Biochemist: The target is a bacterial DUF4365 domain-containing protein.

Target sequence: MDVVDLGALVITRRNGSEPIRADGESVGTLGEFWSWACSDLASNTMRGVLAEYLVATALGAATATRVEWDTVDIRTPEGWRVEVKSAAYLQSWAQSQLSEISFSIAPASGWDAKTGTTSADVLRRADVYVFCLLHHQDKQTLNPLDLGQWTFHVLPTRVLDERCPDQKTIRLSSLERLSPLKTGFGGLHKAVASCADGVHGS

Starting minibinder: VIDNSEFPRRLYEAARRGSRYTMSEALQIASDVVAEFARANGQDVDRYLEQLMGFLGNHDPQTPRELLESAAWIAEDWAEDLAR

The two are predicted to dock like this:
């Protein structure tokens, strides 16, 4: 090989039954690793990834792999760019009180994986924000896989740009005053479609 | 009369120097400033530190700068709450 290719990896979807091997022998499966690594769905990292997956699933965008370093969280088949935020009252560690709910909404620099460069522009690049609240408040019955324990607030990015141009966070009560579409999982696609309406027809 | 604007200002200043810190060092700085904020206002230090941890958990900052900025944001909110 005359030239080392350090371009971005092409990611393909893997199967949980794939073996982990040492010297040609299986020492476990990929699915066993996923269970070991990802079972605490209330943890900050995994709750965020789960929220992204729920939104991607509702939008028909979960058939590829997750792209961690993209400028937006989800790109839908319709061409909508979606940013996903999550928060919870309950954390995986011991608490004496419920966490307060706020979401990060700061505009950001974009990073281009193909060139390894950062955009000079600081702006919100999504067409739509989906704020995923794991609203359950009893640790003994908390189940992030029960979609009845989630509420989704869907808001066009233009509303954030108009009402909160440089704002870094938004509390739940302030978000509700922006009149987002509030829905459960079953209504997510319709809510995102409504908020994205007209963006691609411009 | 307590001027609570000092606490978020100190966190923003530390964030501007965030490249000097590890994530653990940034968390210690944020925790120390929040503890000081709570003490200055006669508030329960452990309660405020727990709320800081929940806030950071929900925002999941990836860098020392982001951690310190997130801490500054919630400190501003707390200062505003106490002013009422």
């Amino acid at each position: 090989m005359d030239v080392v290719d350090l371009g971005a990896l092409v990611i393909t979807r893997r199967n949980g039954s794939e073996p982990i091997r040492a010297d040609g022998e299986s020492v476990g499966t990929l699915g066993e690793f996923w269970s070991w690594a990802c079972s605490d769905l209330a943890s900050n990292t995994m709750r965020g990834v789960l929220a992204e997956y729920l939104v991607a699933t509702a939008l028909g965008a979960a058939t590829a792999t997750r792209v961690e370093w993209d400028t937006v969280d989800i790109r839908t088949p319709e061409g909508w760019r979606v940013e996903v935020k999550s928060a919870a009252y309950l954390q995986s560690w011991a608490q004496s009180q419920l966490s307060e709910i706020s979401f990060s909404i700061a505009p950001a620099s974009g990073w281009d994986a193909k060139t390894g460069t950062t955009s000079a522009d600081v702006l919100r690049r999504a067409d739509v924000y989906v704020f995923c609240l794991l609203h359950h408040q009893d640790k003994q019955t908390l189940n992030p896989l029960d979609l009845g324990q989630w509420t989704f607030h869907v808001l066009p990015t233009r509303v954030l740009d108009e009402r909160c141009p440089d704002q870094k966070t938004i509390r739940l009560s302030s978000l509700e005053r922006l009149s987002p579409l509030k829905t459960g999982f079953g209504g997510l696609h319709k809510a995102v479609a409504s908020c994205a309406d007209g963006v691609h027809g411009s | 009369v307590i001027d609570n604007s000092e606490f978020p200002r100190r966190l923003y200043e530390a964030a501007r120097r965030g490249s000097r810190y590890t994530m653990s060092e940034a968390l210690q700085i944020a925790s120390d400033v929040v503890a000081e904020f709570a003490r200055a206002n006669g508030q329960d230090v452990d309660r405020y530190l727990e709320q800081l941890m929940g806030f950071l958990g929900n925002h999941d900052p990836q860098t020392p700068r982001e951690l310190l900025e997130s801490a500054a944001w919630i400190a501003e909110d707390w200062a505003e709450d106490l002013a009422r």

Every structure and every effect on binding here is a computer prediction, not a measurement.

The first candidate makes two swaps in the binder, G57A and D60N. How does it fare?

Structural biologist: It is expected to be a stronger binder than the start, which has no reliable placement on the target. Binder Ala57, in helix 3, rests against target Trp93 and makes a backbone hydrogen bond to target Arg47. In the following loop, Asn60 hydrogen-bonds to target Asn44. Either swap could be responsible. Both carry forward into the reference, the best design so far, on which each new candidate is built.

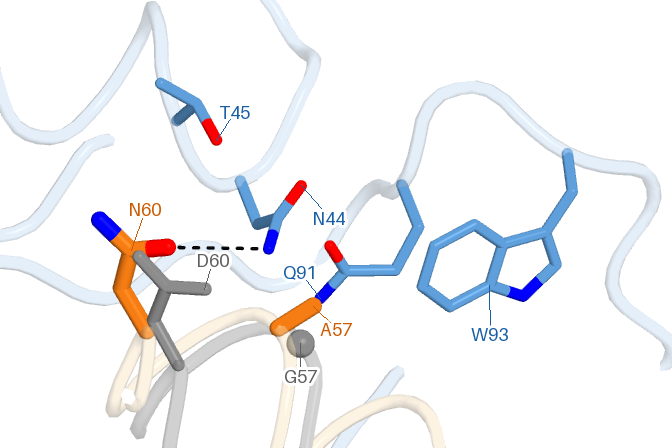
G57A and D60N, with old side chains in gray, new ones in orange, and target Asn44, Thr45, Gln91 and Trp93 in blue. Only one of the repeated predictions is pictured each time, with dashes for its possible hydrogen bonds; the description keeps to bonds found in a majority of the models.

Biochemist: What happens with E50R and M53L?

Structural biologist: The modelled interface deteriorates sharply, so the reference stays. In helix 3, binder Glu50 normally hydrogen-bonds to target loop residues Ser96 and Gln97, while Met53 lies against target Trp93. With the charge reversal and the branched leucine together, the binder has no dependable placement, leaving no contacts to explain the loss.

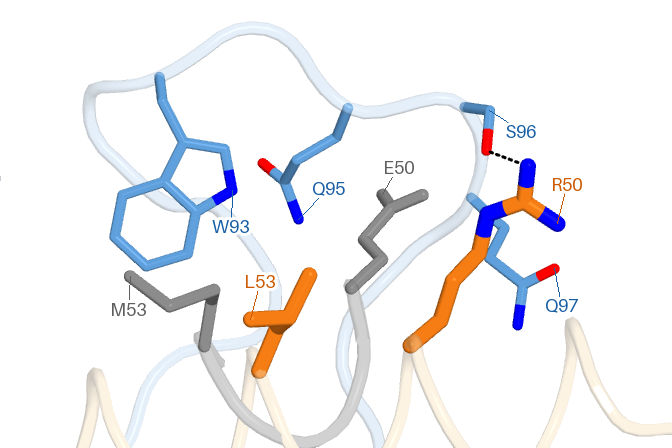
E50R and M53L beside target Trp93, Gln95, Ser96 and Gln97.

Biochemist: And M53K with F55K?

Structural biologist: This is expected to be a much stronger binder, and it becomes the reference. Binder Lys53 leans on target Trp93 as methionine does. Position 55, also in helix 3, trades phenylalanine's contact with target Thr169 for a salt bridge to target Glu100, although the lysine sits near the positive target Arg171. Binder Gln51 and Asn60 gain hydrogen bonds too. A flexible chain may fit better than a ring at 55, but this pair cannot establish that.

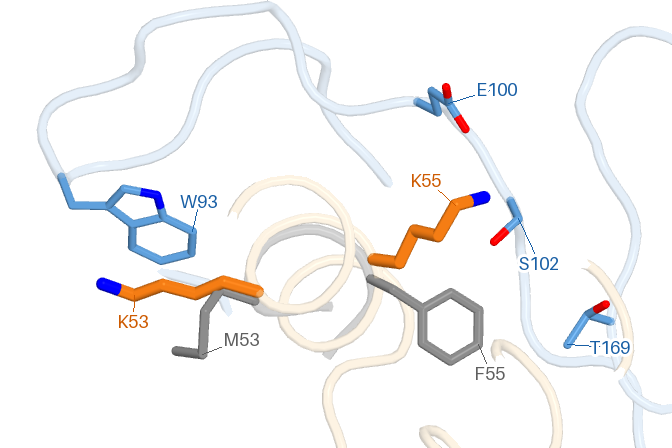
M53K and F55K with target Trp93, Glu100, Ser102 and Thr169.

Biochemist: How about K55E and N58M?

Structural biologist: A far weaker binder is expected, and it cannot be placed with confidence. Glutamate at 55 would face the like-charged target Glu100. Methionine removes the amide of binder Asn58, which hydrogen-bonds from helix 3 to target Arg47, Gln91 and the Ala88 backbone. Either change could plausibly do the damage, and neither is kept.

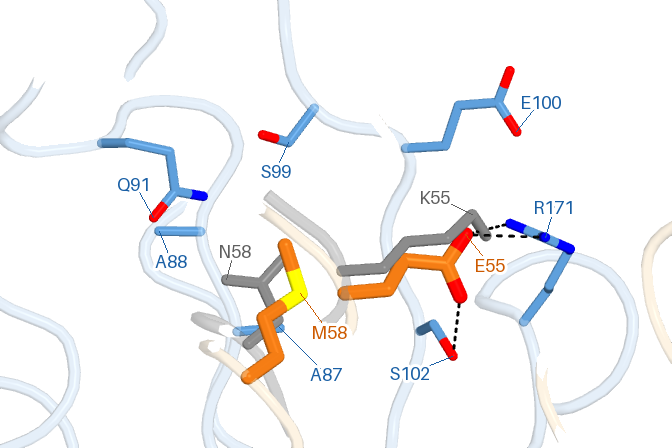
K55E and N58M among target Ala87, Ala88, Gln91, Glu100 and Arg171.

Biochemist: What does W78K do alone?

Structural biologist: The modelled interface deteriorates. Binder Trp78, in helix 4, has no persistent target contact, and lysine there only grazes target Glu100. Binder Lys55 even loses its unfavorable closeness to target Arg171, so the contacts don't explain the result. Tryptophan, which stays, may support the binder's own fold.

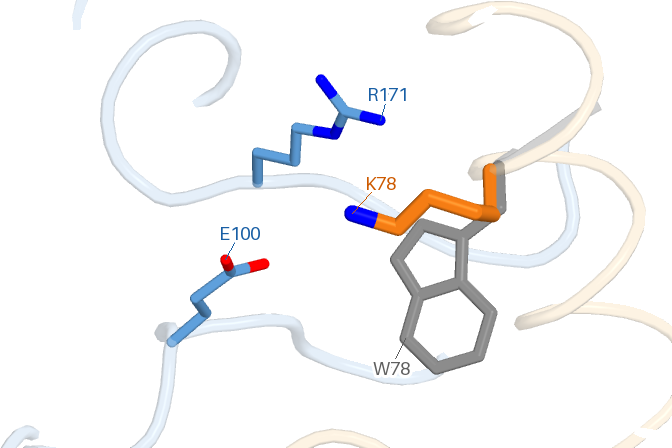
W78K with target Glu100 and Arg171.

Biochemist: Suppose Q51S is paired with K53M.

Structural biologist: Predicted binding is about the same, and the reference holds. From helix 3, binder Gln51 hydrogen-bonds to target Gln97 and the backbone of Leu98 and Glu100, whereas the shorter serine bonds only to Glu100. Met53 keeps the contact with target Trp93. Elsewhere, binder Asn58 trades its bond to target Arg47 for one to the Glu100 backbone, and binder Lys55 loses its salt bridge. I infer that lysine is not essential at 53.

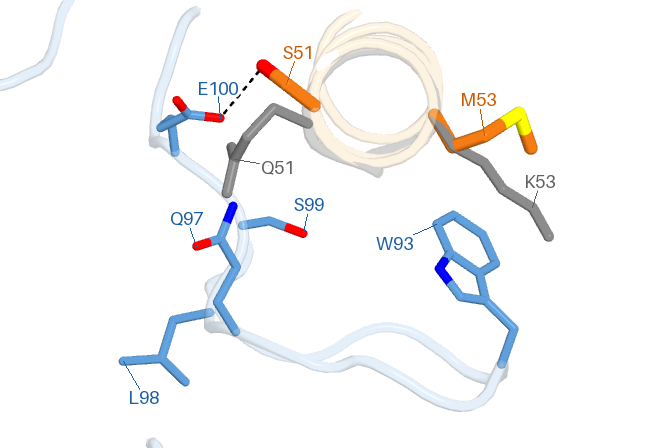
Q51S and K53M near target Trp93, Gln97, Leu98 and Glu100.

Biochemist: Where does N60H land?

Structural biologist: It is expected to be a weaker binder, so Asn60 stays. Histidine keeps the hydrogen bond to the backbone of target Asn44 and reaches target Gly48 and Ser86, but loses the bond to the Asn44 side chain. That pairing of amides seems to be worth more than the ring's extra contacts.

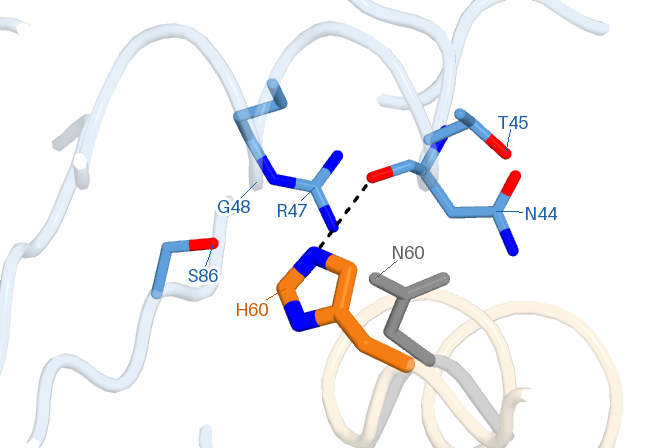
N60H with target Asn44, Gly48 and Ser86.

Biochemist: What about K53L and K55H?

Structural biologist: The modelled interface deteriorates badly, and both are dropped. Binder Leu53 still meets target Trp93, but His55 gives up target Glu100 and only brushes target Ser102. Binder Glu50 and Asn60 lose bonds to the target backbone, though binder Arg47 and His59 gain hydrogen bonds. A ring may suit 55 poorly, but leucine at 53 could share the blame.

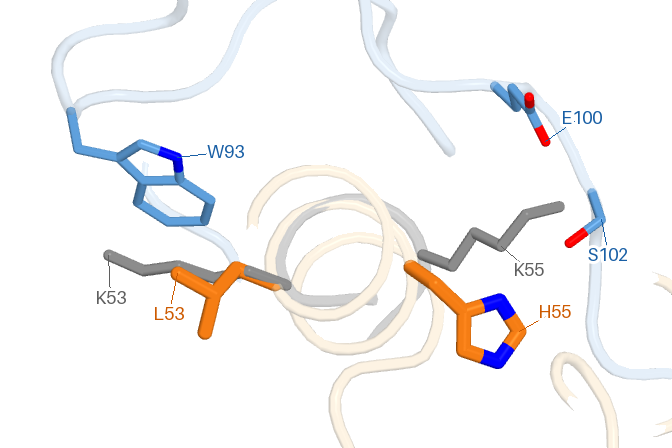
K53L and K55H beside target Trp93, Glu100 and Ser102.

Biochemist: And E50S by itself?

Structural biologist: The modelled interface is about as good as before, and the reference keeps Glu50. Serine replaces glutamate's contacts along target Gln95, Ser96 and Gln97 with packing and a hydrogen bond at Gln97 alone. Apparently a small polar group can serve this loop without a negative charge.

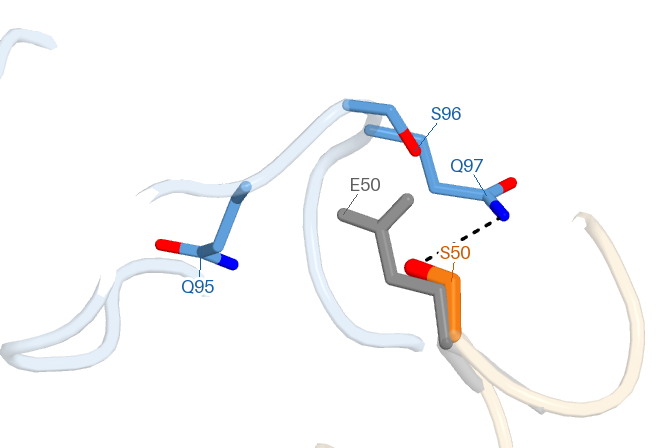
E50S alongside target Gln95, Ser96 and Gln97.

Biochemist: How do the binder swaps R47Q and N58V fare?

Structural biologist: That candidate is expected to be a much weaker binder, has no trustworthy bound arrangement, and is set aside. The binder's own Arg47, in helix 3, merely skims target Gln97. I therefore suspect position 58, where valine cannot reproduce asparagine's side-chain hydrogen bonds, although the effects aren't separated.

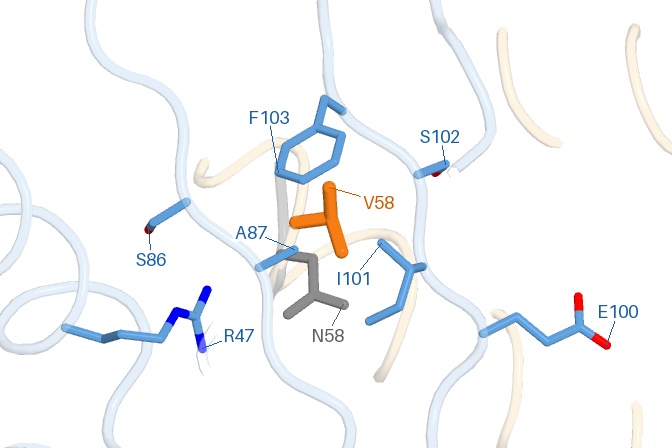
N58V laid onto the earlier design's pose, with target Arg47, Ser86, Ala87, Glu100 and Ser102.

Biochemist: What comes of E50L with A57T?

Structural biologist: The modelled interface deteriorates markedly, so neither carries forward. Binder Leu50 touches target Trp93 but cannot make glutamate's hydrogen bonds to the loop. Thr57 reaches target Gln91 and hydrogen-bonds to target Trp93, while binder Gln51 loses hold of target Gln97. Lost polarity at 50, added bulk at 57, or both may unsettle the helix.

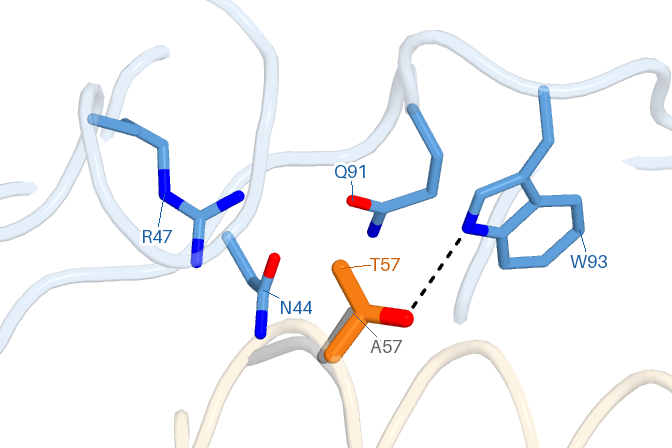
A57T among target Asn44, Arg47, Gln91 and Trp93.

Biochemist: And Q51S with K53R?

Structural biologist: It is expected to bind about as well as the reference, which remains in place. Binder Ser51 again hydrogen-bonds to target Glu100, and Arg53 makes only light contact with target Trp93. The binder's Lys55 salt bridge disappears again as its Asn58 gains a bond to the target Glu100 backbone, suggesting that the bridge is replaceable.

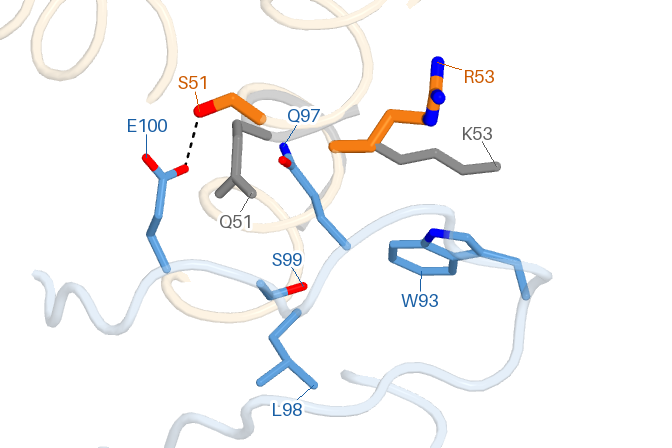
Q51S and K53R with target Trp93, Gln97, Leu98 and Glu100.

Biochemist: What is the effect of Q51G and D81N?

Structural biologist: A weaker binder is expected, and both swaps are left behind. Glycine gives up the hold of binder Gln51 on the target loop and generally destabilizes helices. In helix 4, neutral Asn81 loses aspartate's salt bridge to target Arg171. Binder Asp77 takes over that bridge but releases target Thr169. Either swap could account for the decline.

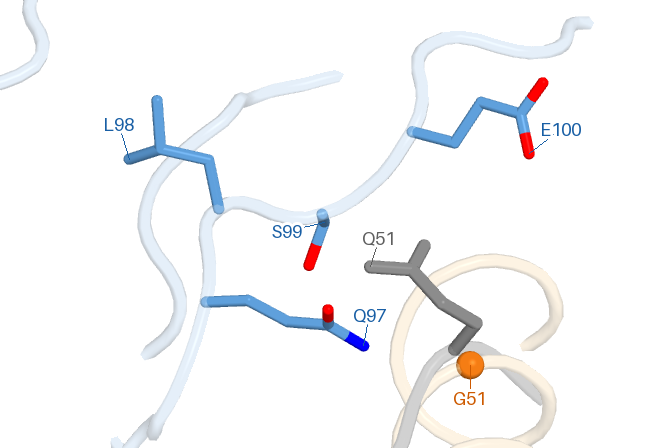
Q51G beside target Gln97, Leu98, Ser99 and Glu100.

Biochemist: How does K55L compare?

Structural biologist: The modelled interface improves, making this the new reference. Binder Leu55 still lies against target Glu100, without the salt bridge but also without a positive charge near target Arg171. Binder Asn58 adds a hydrogen bond to the target Glu100 backbone. My reading is that an uncharged aliphatic chain keeps the useful packing and sheds the repulsion.

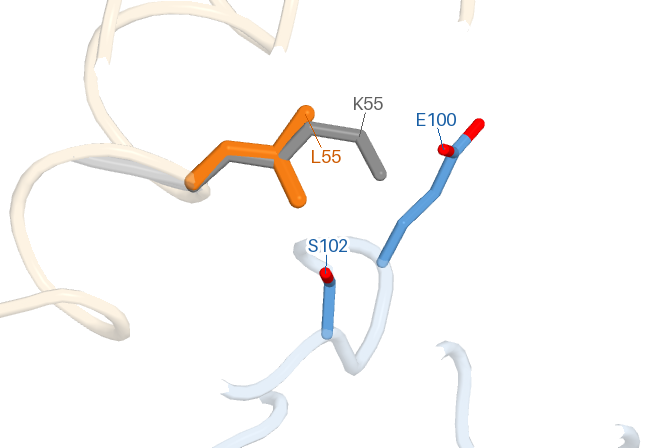
K55L with target Glu100 and Ser102.

Biochemist: What about G54Y and N58S?

Structural biologist: This is expected to be a far weaker binder, with no convincing placement, so the reference stands. Binder Gly54, in helix 3, sits just within reach of target Gln91, Trp93 and Ser99, where tyrosine may not fit. Serine is probably too short to reach all the partners of binder Asn58. The two explanations remain entangled.

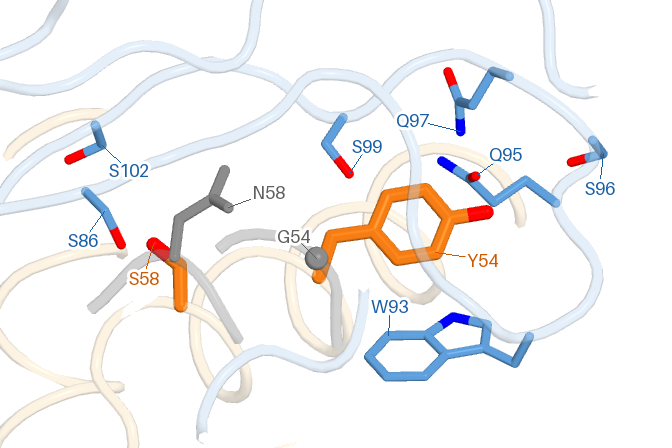
G54Y and N58S with target Ser86, Trp93, Gln97, Ser99 and Ser102.

Biochemist: And H59I together with D77Y?

Structural biologist: The modelled interface deteriorates, and neither is retained. At the end of helix 3, binder Ile59 keeps much of histidine's packing but loses its hydrogen bond to target Ser102. In helix 4, Tyr77 exchanges aspartate's bond to target Thr169 for one to target Gln167. Binder Asn60 also loosens its grip on target Asn44. A new salt bridge from binder Glu69 to target Lys168 apparently fails to compensate.

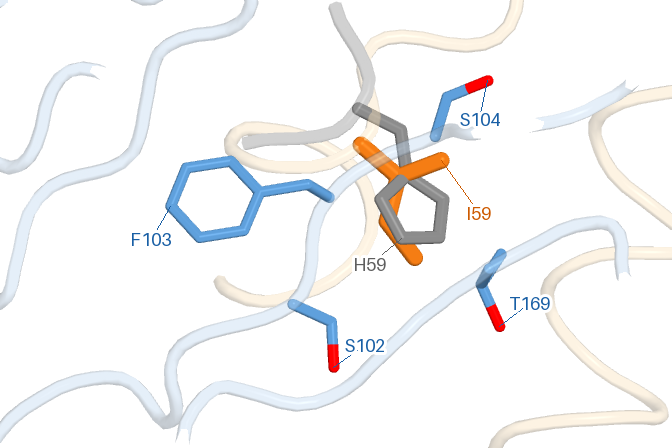
H59I against target Ser102, Phe103, Ser104 and Thr169.

Biochemist: What does A57L do?

Structural biologist: This swap alone is expected to give a much weaker binder, so Ala57 stays. Leucine keeps alanine's contacts with target Asn44, Arg47 and Trp93 and adds Gln91. However, binder His59 loses target Thr169, and binder Asn60 loses its packing and backbone bond with target Asn44. The larger side chain probably wedges its neighbors away, which would also fit the threonine result.

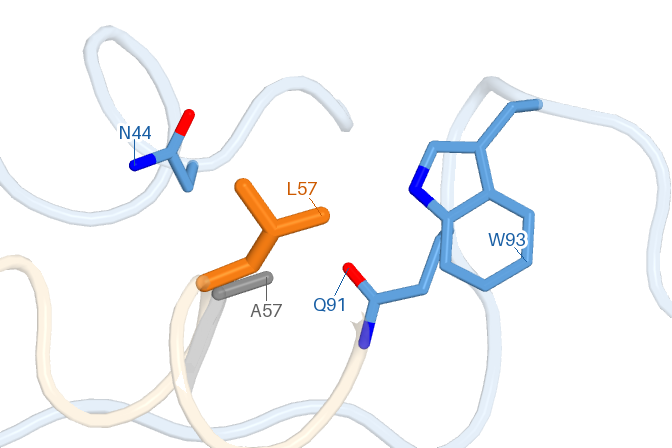
A57L among target Asn44, Gln91 and Trp93.

Biochemist: How do K53W and N60T turn out?

Structural biologist: The modelled interface deteriorates, and the reference is unchanged. Despite its size, binder Trp53 hardly meets target Trp93. Binder Thr60 touches target Asn44 without asparagine's hydrogen bonds. That echoes the histidine result at 60, though the tryptophan may contribute.

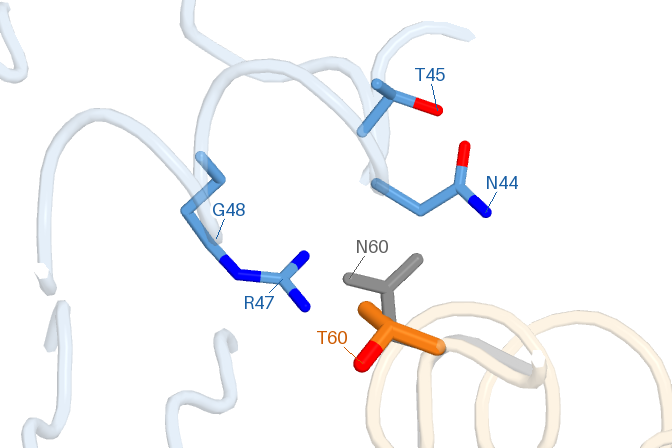
N60T with target Asn44, Thr45, Arg47 and Gly48.

Biochemist: Which design is best overall?

Structural biologist: The reference established by K55L, which differs from the start by M53K, F55L, G57A and D60N. It is expected to be a far stronger binder than the start, and its interface is predicted with confidence.

Final sequence: VIDNSEFPRRLYEAARRGSRYTMSEALQIASDVVAEFARANGQDVDRYLEQLKGLLANHNPQTPRELLESAAWIAEDWAEDLAR

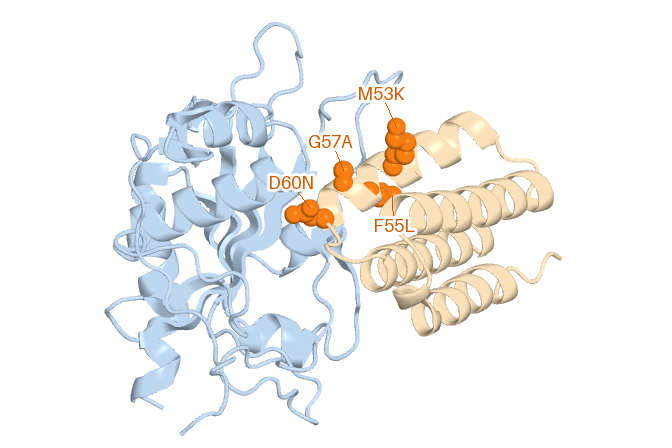
The whole final complex, with the target pale blue, the binder pale orange, and side chains that differ from the start as orange spheres.

Biochemist: So what does this target want from a binder?

Structural biologist: The predictions favor a close-fitting helix 3 and adjoining loop, rich in hydrogen bonds. Binder Asn58 engages target Arg47, Gln91 and nearby backbone, His59 bonds to target Ser102, and Asn60 pairs with target Asn44. The evidence for Asn60 is the most direct, since 58 and 59 change only alongside other swaps. Alanine is favored at 57, against target Trp93, and uncharged leucine at 55, against target Glu100. Position 54 probably needs to stay small.

Binder positions 50 and 51 seem to want polar side chains for the target loop, with serine sufficient at either. At 53, lysine, methionine and arginine, all long and flexible, appear acceptable. In helix 4, the predictions favor keeping Trp78, and more tentatively Asp77 and Asp81, which meet target Thr169 and Arg171.

They argue against bulk at 57 and replacing Asn60 and, less directly, against rings at 55 or losing the Asn58 amide. In these models, a larger side chain's extra contacts tend not to repay the hydrogen bonds it disrupts.